Minibinder design against a Campylobacter DUF1425 lipoprotein

The target was a putative periplasmic lipoprotein from Campylobacter, represented by a sequence containing its DUF1425 domain. The site lay across a set of strands and adjoining loops, where exposed leucines were bordered by polar and charged side chains.

Target sequence: MKKLAMFLICAMLFGCAGNSDIVLGDNGYNSNLVSLEAIDRDIVQGINHRFNDLGLLEFQVILKSNSEMDVAYKVIWLDESGFELRNSIDESYKVLRLNANRQISINKLAQDKRAKSFKIYLTTKGL

Starting binder, 89 residues: ERDRLADEKYAQVLRQYGSSNDYDLESLDALLRLAEAFVAEEKAAGRPPSPAFFRALARFVEAMIERAESDEQRRYYEARLERVRAELQ

Modelled complex:
Amino acid sequence: MKKLAMFLICAMLFGCAGNSDIVLGDNGYNSNLVSLEAIDRDIVQGINHRFNDLGLLEFQVILKSNSEMDVAYKVIWLDESGFELRNSIDESYKVLRLNANRQISINKLAQDKRAKSFKIYLTTKGL
Amino acid sequence: ERDRLADEKYAQVLRQYGSSNDYDLESLDALLRLAEAFVAEEKAAGRPPSPAFFRALARFVEAMIERAESDEQRRYYEARLERVRAELQ
């Protein structure tokens, strides 16, 4: 049995099939960035983040629910060492309505260049 | 020459985010605060930003005013717009 043929077949399969059937599996959710309380993990479809051209961190959390529901969310910005940056605007919970089977996103831009990471808390508790 | 590259980059970013519907007013305010800090730094260095930069900033604040959800929010950003327009006098 030729080891090179086996290796090449595996590489071709991952390259071709990787994007067709797996939309948001391991790439869509990161527990270091998203904390869920009383929310089905499958509601989180994905998370994207980058630094823009001015060096501000921005992120997008993509959500989709099979049913109508309200979700409360709160964003915490973190400095280079992982300590929370104080931000009076983004420290309170905000409520977002999810419509059944419709994708929606939460888009946020850090208010401070010191923000190097973030964490977003999502909950239905108390709604 | 090279002193104006930062102006042009800021103006481009302000136009990009000001024309986008993806960001709320609080996120756009982050860019406004950064632009205001840039202006203060450049003035302190004797390099006040160009009129083109201030025109882009004014249009950005105008876009923020369109997103205001209350008369109080609108008046707040209208006052900041007035300050930006004063730089064009």

In the starting complex, binder Tyr10, Val13 and Tyr17 in helix 1, with Ser27, Leu31 and Leu34 in helix 2, covered a patch formed by target Leu54, Leu56 and Leu109. Binder Tyr17 and Tyr23 hydrogen-bonded to target Glu58, while binder Asp24 and Glu26 formed salt bridges with target Lys94 and Lys108.

All structures and outcomes here were computed, and none was measured in an assay. Each candidate was made by substitutions in the template, the best binder up to that point. Residues belong to the binder unless marked as the target's.

1. Leucine 31 to phenylalanine and leucine 34 to tyrosine, both in helix 2, were together predicted to be deleterious. Phe31 reached target Leu54 as well as Leu56 and Leu109, but Tyr34 lost target Leu54, and Ser27 lost its hydrogen bond and packing with target Leu109. The larger rings may have kept the helix from seating closely. The starting design remained the template.

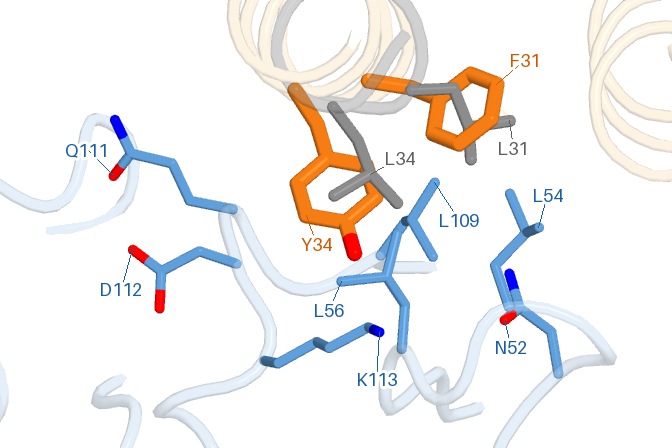
Leucine 31 to phenylalanine and leucine 34 to tyrosine, with old side chains in gray, new ones in orange, and target residues including Leu54, Leu56 and Leu109 in blue. These views use one predicted model apiece and draw its polar contacts as dashes; the description keeps to bonds found in a majority of the models.

2. With tyrosine 10 to alanine, tyrosine 17 to proline and leucine 34 to isoleucine, predicted binding was far weaker. The model could not place the binder reliably. All three original residues had rested on the target's leucine patch. Proline also lacks the hydroxyl that suited target Asn52 and Glu58, and it may have distorted helix 1.

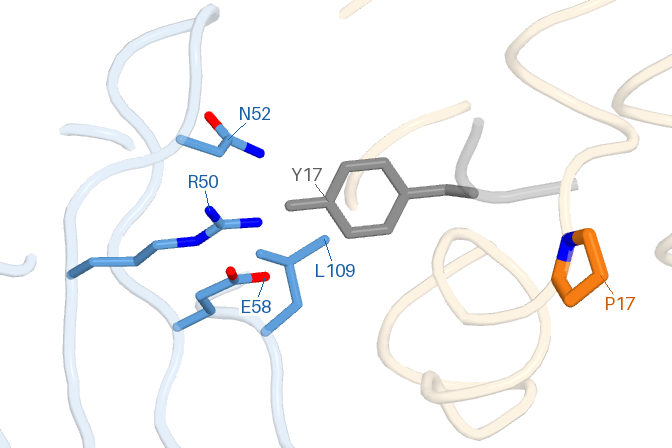
Tyrosine 17 to proline, overlaid on the template's pose beside target Arg50, Asn52, Glu58 and Leu109.

3. Tyrosine 23 to proline, in the loop between helices 1 and 2, and serine 27 to leucine were computed to be strongly unfavorable. No dependable binding arrangement emerged. Neither new side chain could reproduce the earlier hydrogen bonds, from Tyr23 to target Glu58 and from Ser27 to the backbone of target Leu109. Leucine may also have been too large for the serine's space.

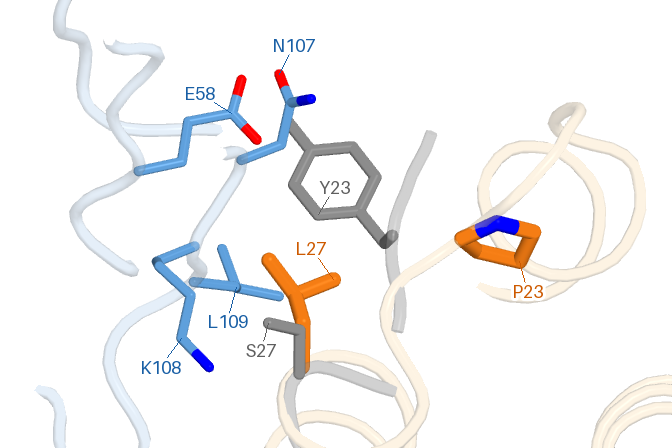
Tyrosine 23 to proline and serine 27 to leucine, overlaid on the template's pose near target Glu58, Asn107 and Leu109.

4. After tyrosine 17 to methionine and alanine 30 to leucine, the modelled interface deteriorated. Met17 still touched target Leu109 but gave up the hydrogen bonds to target Asn52 and Glu58. Leu30, in helix 2, added contact with target Leu109, yet the binder shifted, separating Asp24 from target Lys94 and Ser27 from target Leu109. The added nonpolar contact apparently did not make up for the lost polar ones.

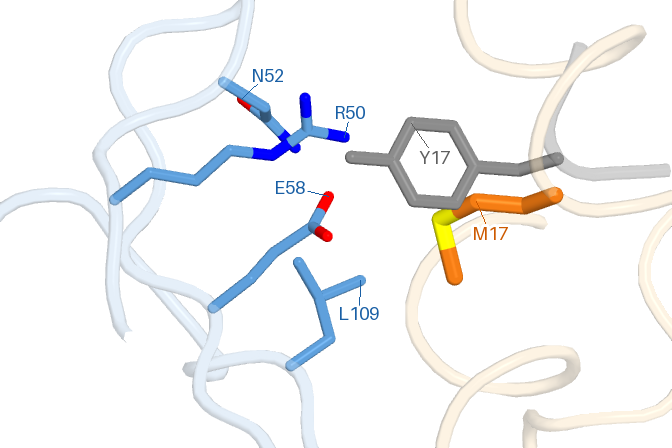
Tyrosine 17 to methionine, with target Arg50, Asn52, Glu58 and Leu109.

5. A candidate carrying tyrosine 10 to tryptophan, tyrosine 17 to arginine and serine 27 to alanine was much less likely to bind, by the model. Its position on the target was uncertain. Arginine could in principle pair with target Glu58, but it may have been a poor stand-in for a ring lying against target Leu109. Alanine also removed the Ser27 hydroxyl, and tryptophan added bulk where Tyr10 had met target Leu54.

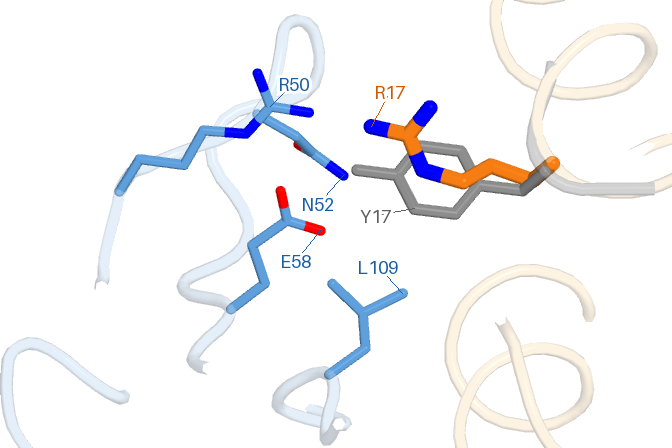
Tyrosine 17 to arginine, superimposed on the template's pose with target Arg50, Asn52, Glu58 and Leu109.

6. Aspartate 24 to arginine, in the loop, combined with serine 27 to alanine, was predicted to be highly deleterious. The model gave no trustworthy complex. A positive side chain replaced the acid that had paired with target Lys94 and Lys108, so repulsion was a plausible cause, although its effect could not be separated from the loss of the serine's hydrogen bond.

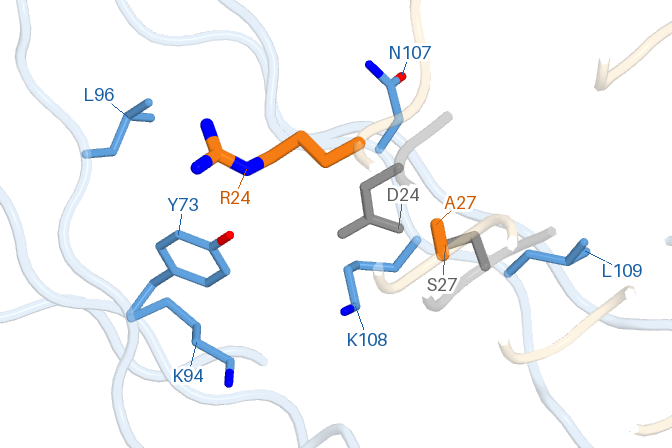
Aspartate 24 to arginine and serine 27 to alanine, near target Lys94, Lys108 and Leu109.

7. Leucine 31 to tyrosine and leucine 34 to glutamate made predicted binding far weaker. The binder found no well-defined placement. Both leucines had lain against the target's leucine patch, where burying a hydroxyl or a carboxylate would probably cost favorable interactions with water and return little.

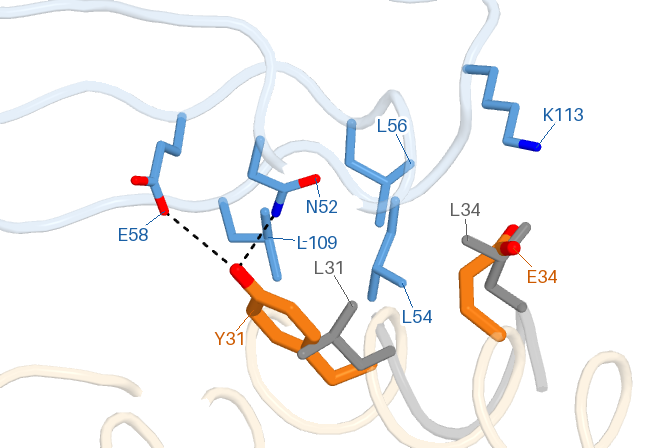
Leucine 31 to tyrosine and leucine 34 to glutamate, with target Leu54, Leu56, Leu109 and Lys113.

8. The pairing of aspartate 24 to tyrosine with glutamate 26 to glutamine was computed to be very unfavorable. The resulting complex was too uncertain for contacts to be read. These substitutions removed the negative charges facing target Lys94 and Lys108, which suggested that this edge of the site needed an acidic partner.

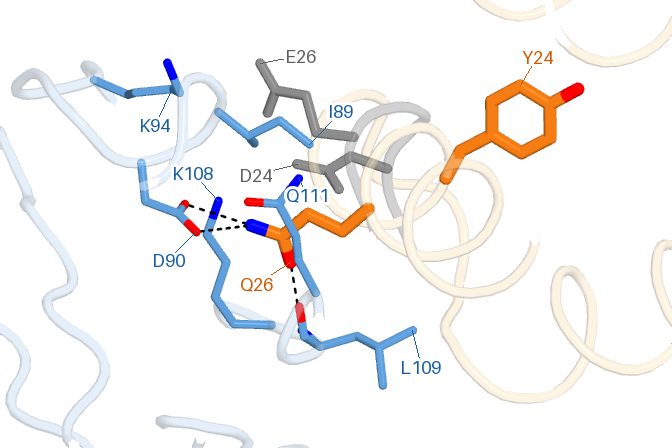
Aspartate 24 to tyrosine and glutamate 26 to glutamine, near target Asp90, Lys94 and Lys108.

9. Tyrosine 23 to lysine and leucine 31 to isoleucine left the candidate far less likely to bind, by the model. It could not be positioned with confidence. Lysine offered a charge complementary to target Glu58 but removed the ring that had rested on target Asn107. Isoleucine, which branches closer to the backbone, may also have fitted less well against target Leu56 and Leu109.

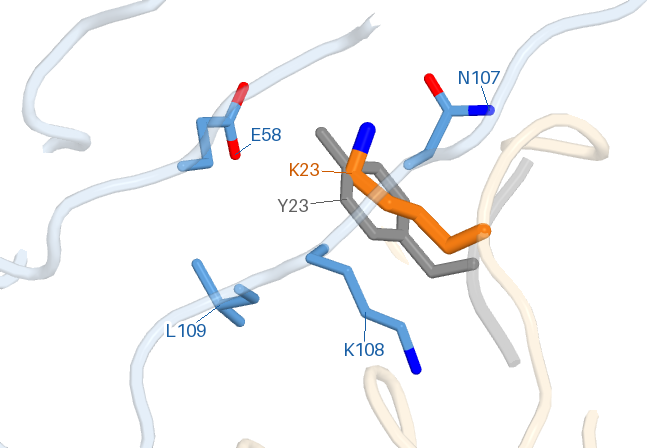
Tyrosine 23 to lysine, with target Glu58, Asn107, Lys108 and Leu109.

10. Valine 13 to isoleucine, glutamine 16 to serine and alanine 30 to glutamine were jointly predicted to be deleterious. Ile13 added contact with target Asp53, and Gln30 hydrogen-bonded to the backbone of target Gln111. However, position 16 lost its faint contact with target Arg50, Ser27 its packing on target Leu109, and Leu34 its contact with target Lys113. These mixed changes did not clearly explain the outcome. The starting design was still the template.

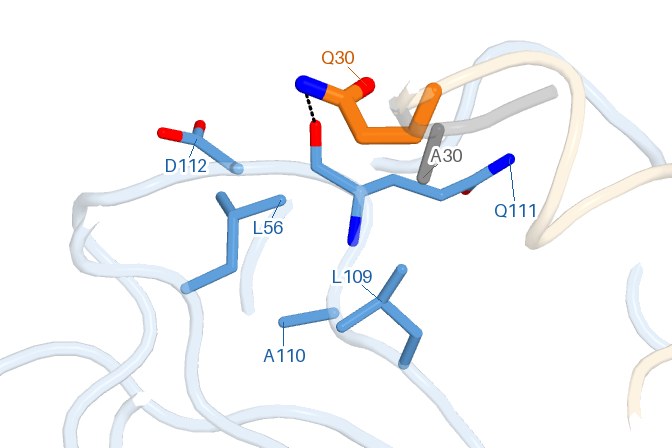
Alanine 30 to glutamine, beside target Leu109, Ala110 and Gln111.

11. With tyrosine 23 to tryptophan and valine 61 to leucine, the modelled interface improved. Trp23 gave up the hydrogen bond to target Glu58 but spread its larger ring over target Glu58, Asn107, Lys108 and Leu109. Position 61, in helix 3, had no lasting target contact before or after. Broader aromatic packing was the likelier explanation, though an effect of Leu61 on the binder's fold was not excluded. This candidate became the template.

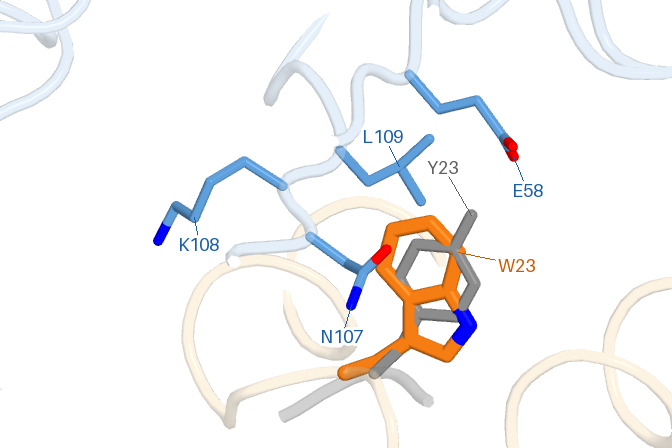
Tyrosine 23 to tryptophan, with target Glu58, Asn107, Lys108 and Leu109.

12. Lysine 9 to arginine and alanine 30 to isoleucine were computed to be favorable. Ile30 kept the contact with target Gln111 and extended to target Leu109, plausibly filling space that alanine had left open. In helix 1, Arg9 touched target Asp53 but no longer target Leu54. The salt bridge from Asp24 to target Lys94 was lost, so it appeared dispensable here. Both substitutions were carried forward.

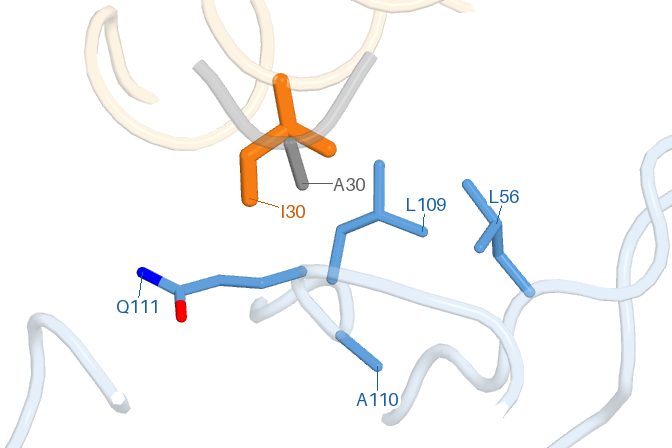
Alanine 30 to isoleucine, beside target Leu56, Leu109 and Gln111.

13. Tyrosine 10 to phenylalanine, glutamine 16 to glutamate and aspartate 22 to leucine gave stronger predicted binding. Phe10 stayed on target Leu54, a nonpolar partner with no need for a hydroxyl. In the loop, Leu22 only grazed target Gln60, Ser105 and Asn107, whereas Asp22 had made a backbone hydrogen bond to target Asn107. Glu16 brought a like charge near target Asp53. The contacts did not account for the gain. All three substitutions entered the template.

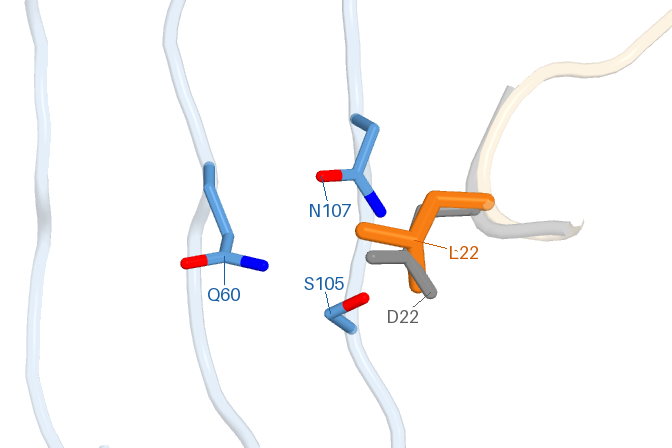
Aspartate 22 to leucine, near target Gln60, Ser105 and Asn107.

14. When isoleucine 30 to leucine was combined with leucine 31 to phenylalanine, the modelled interface deteriorated sharply. Leu30 kept target Gln111 but traded target Leu109 for Ile89, while Phe31 added target Leu54. In helix 1, Val13 and Glu16 drew away from target Asp53, and Tyr17 stopped packing against target Asn52. As in candidate 1, a ring at position 31 came with losses elsewhere, consistent with crowding. The template was retained.

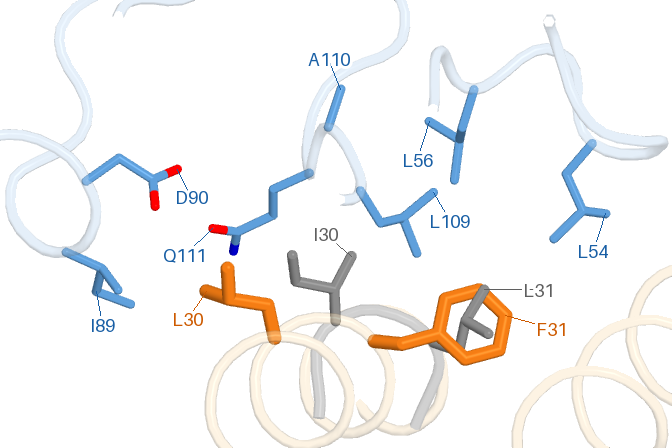
Isoleucine 30 to leucine and leucine 31 to phenylalanine, with target Leu54, Ile89, Leu109 and Gln111.

15. Leucine 22 to asparagine and serine 27 to threonine were predicted to be roughly neutral. Asn22 settled against target Asn107 and Thr27 against target Leu109, where their predecessors had made only glancing contact. Glu16 no longer lay close to target Asp53, but Glu26 lost its salt bridge to target Lys108. Gains and losses may have cancelled, and the template was unchanged.

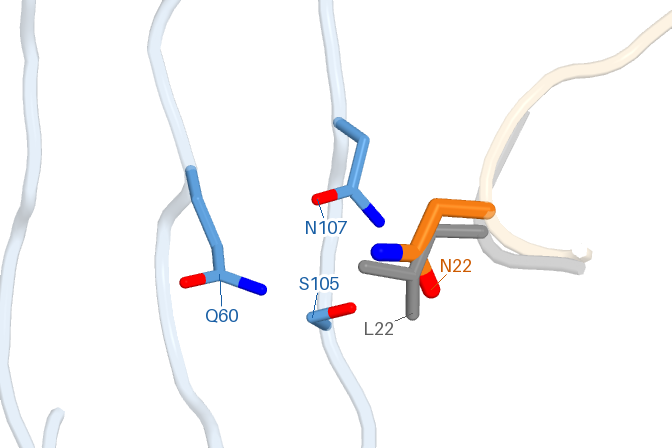
Leucine 22 to asparagine, near target Gln60, Ser105 and Asn107.

16. Glutamate 16 to isoleucine with tyrosine 17 to glutamine was computed to be strongly unfavorable. No reliable bound arrangement was found, despite removal of the like charge near target Asp53. Glutamine can form hydrogen bonds, but it probably lacked the reach and flat surface that had let tyrosine engage target Asn52, Glu58 and Leu109 at once.

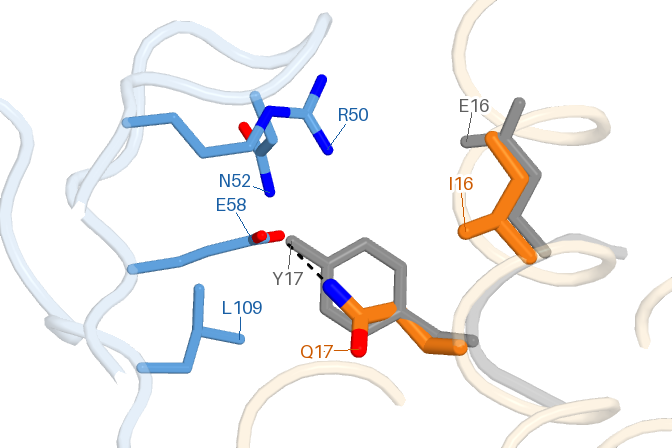
Glutamate 16 to isoleucine and tyrosine 17 to glutamine, overlaid on the template's pose beside target Arg50, Asn52, Glu58 and Leu109.

17. With isoleucine 30 to alanine and alanine 52 to glutamate, predicted binding was weaker. Ala30 touched target Gln111 but fell short of target Leu109, and Val13 lost target Asp53. New contacts from Leu22, Asp24 and Ser27 to target Asn107, Lys108 and Leu109, respectively, did not compensate. Position 52, in helix 3, made no sustained target contact in either form, so this result and candidate 12 both pointed toward Ile30, which stayed in the template.

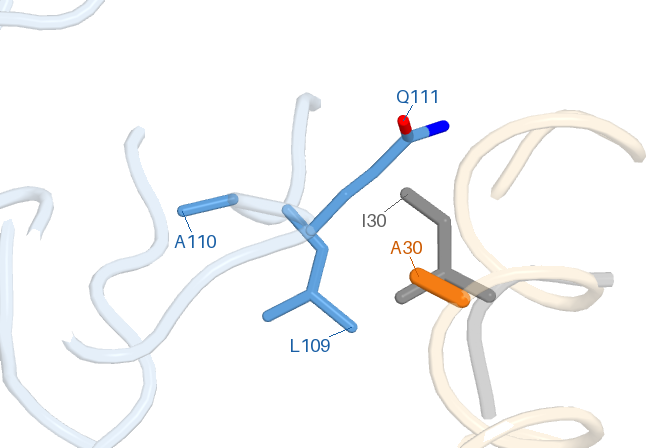
Isoleucine 30 to alanine, beside target Leu109, Ala110 and Gln111.

18. Alanine 6 to methionine, glutamine 12 to arginine and leucine 22 to aspartate left predicted binding about the same. From previously unengaged positions in helix 1, Met6 brushed target Leu54 and Arg12 formed a salt bridge with target Asp53. Glu16 left that aspartate to pair with target Arg50, and Asp22 regained the backbone hydrogen bond to target Asn107. The added polar contacts brought no clear benefit, perhaps because water competes for such groups. The substitutions were not kept.

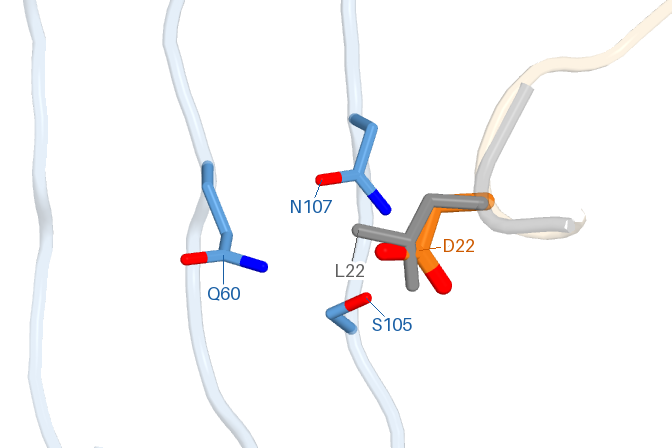
Leucine 22 to aspartate, near target Gln60, Ser105 and Asn107.

The best design overall was candidate 13, which differed from the start by Arg9, Phe10, Glu16, Leu22, Trp23, Ile30 and Leu61. Its interface was modelled with confidence, and its predicted binding was far stronger than that of the starting design.

Final binder: ERDRLADERFAQVLREYGSSNLWDLESLDILLRLAEAFVAEEKAAGRPPSPAFFRALARFLEAMIERAESDEQRRYYEARLERVRAELQ

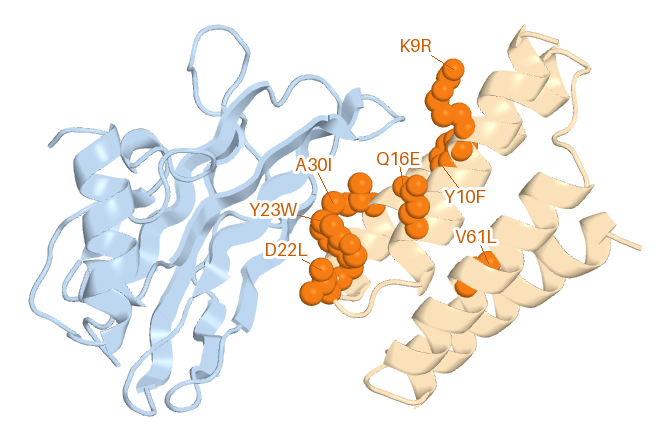
The final complex, with the target in pale blue, the binder in pale orange, and side chains that differ from the start as orange spheres.

Every candidate carried several substitutions, so preferences at single positions remained inferences. The predictions favored close nonpolar coverage of the target's leucines, with Phe10 and Val13 on target Leu54, and Ile30 and Leu31 on target Leu109. Beside these, they favored tyrosine at position 17, hydrogen-bonded to target Asn52 and Glu58, and tryptophan at position 23, lying across target Glu58, Asn107 and Lys108. They also favored acidic residues facing target Lys94 and Lys108, with Glu26 providing the salt bridges in the final design. Position 27 accepted a small hydroxyl side chain, serine or threonine, while position 22 tolerated leucine, asparagine or aspartate.

The predictions disfavored candidates that replaced Tyr17, removed the ring at position 23 or the hydroxyl at position 27, or reversed or stripped away the negative charge at positions 24 and 26. They also argued against proline at the aromatic positions 17 and 23, aromatic bulk or isoleucine at position 31, and an acid at position 34, next to the target's leucine patch.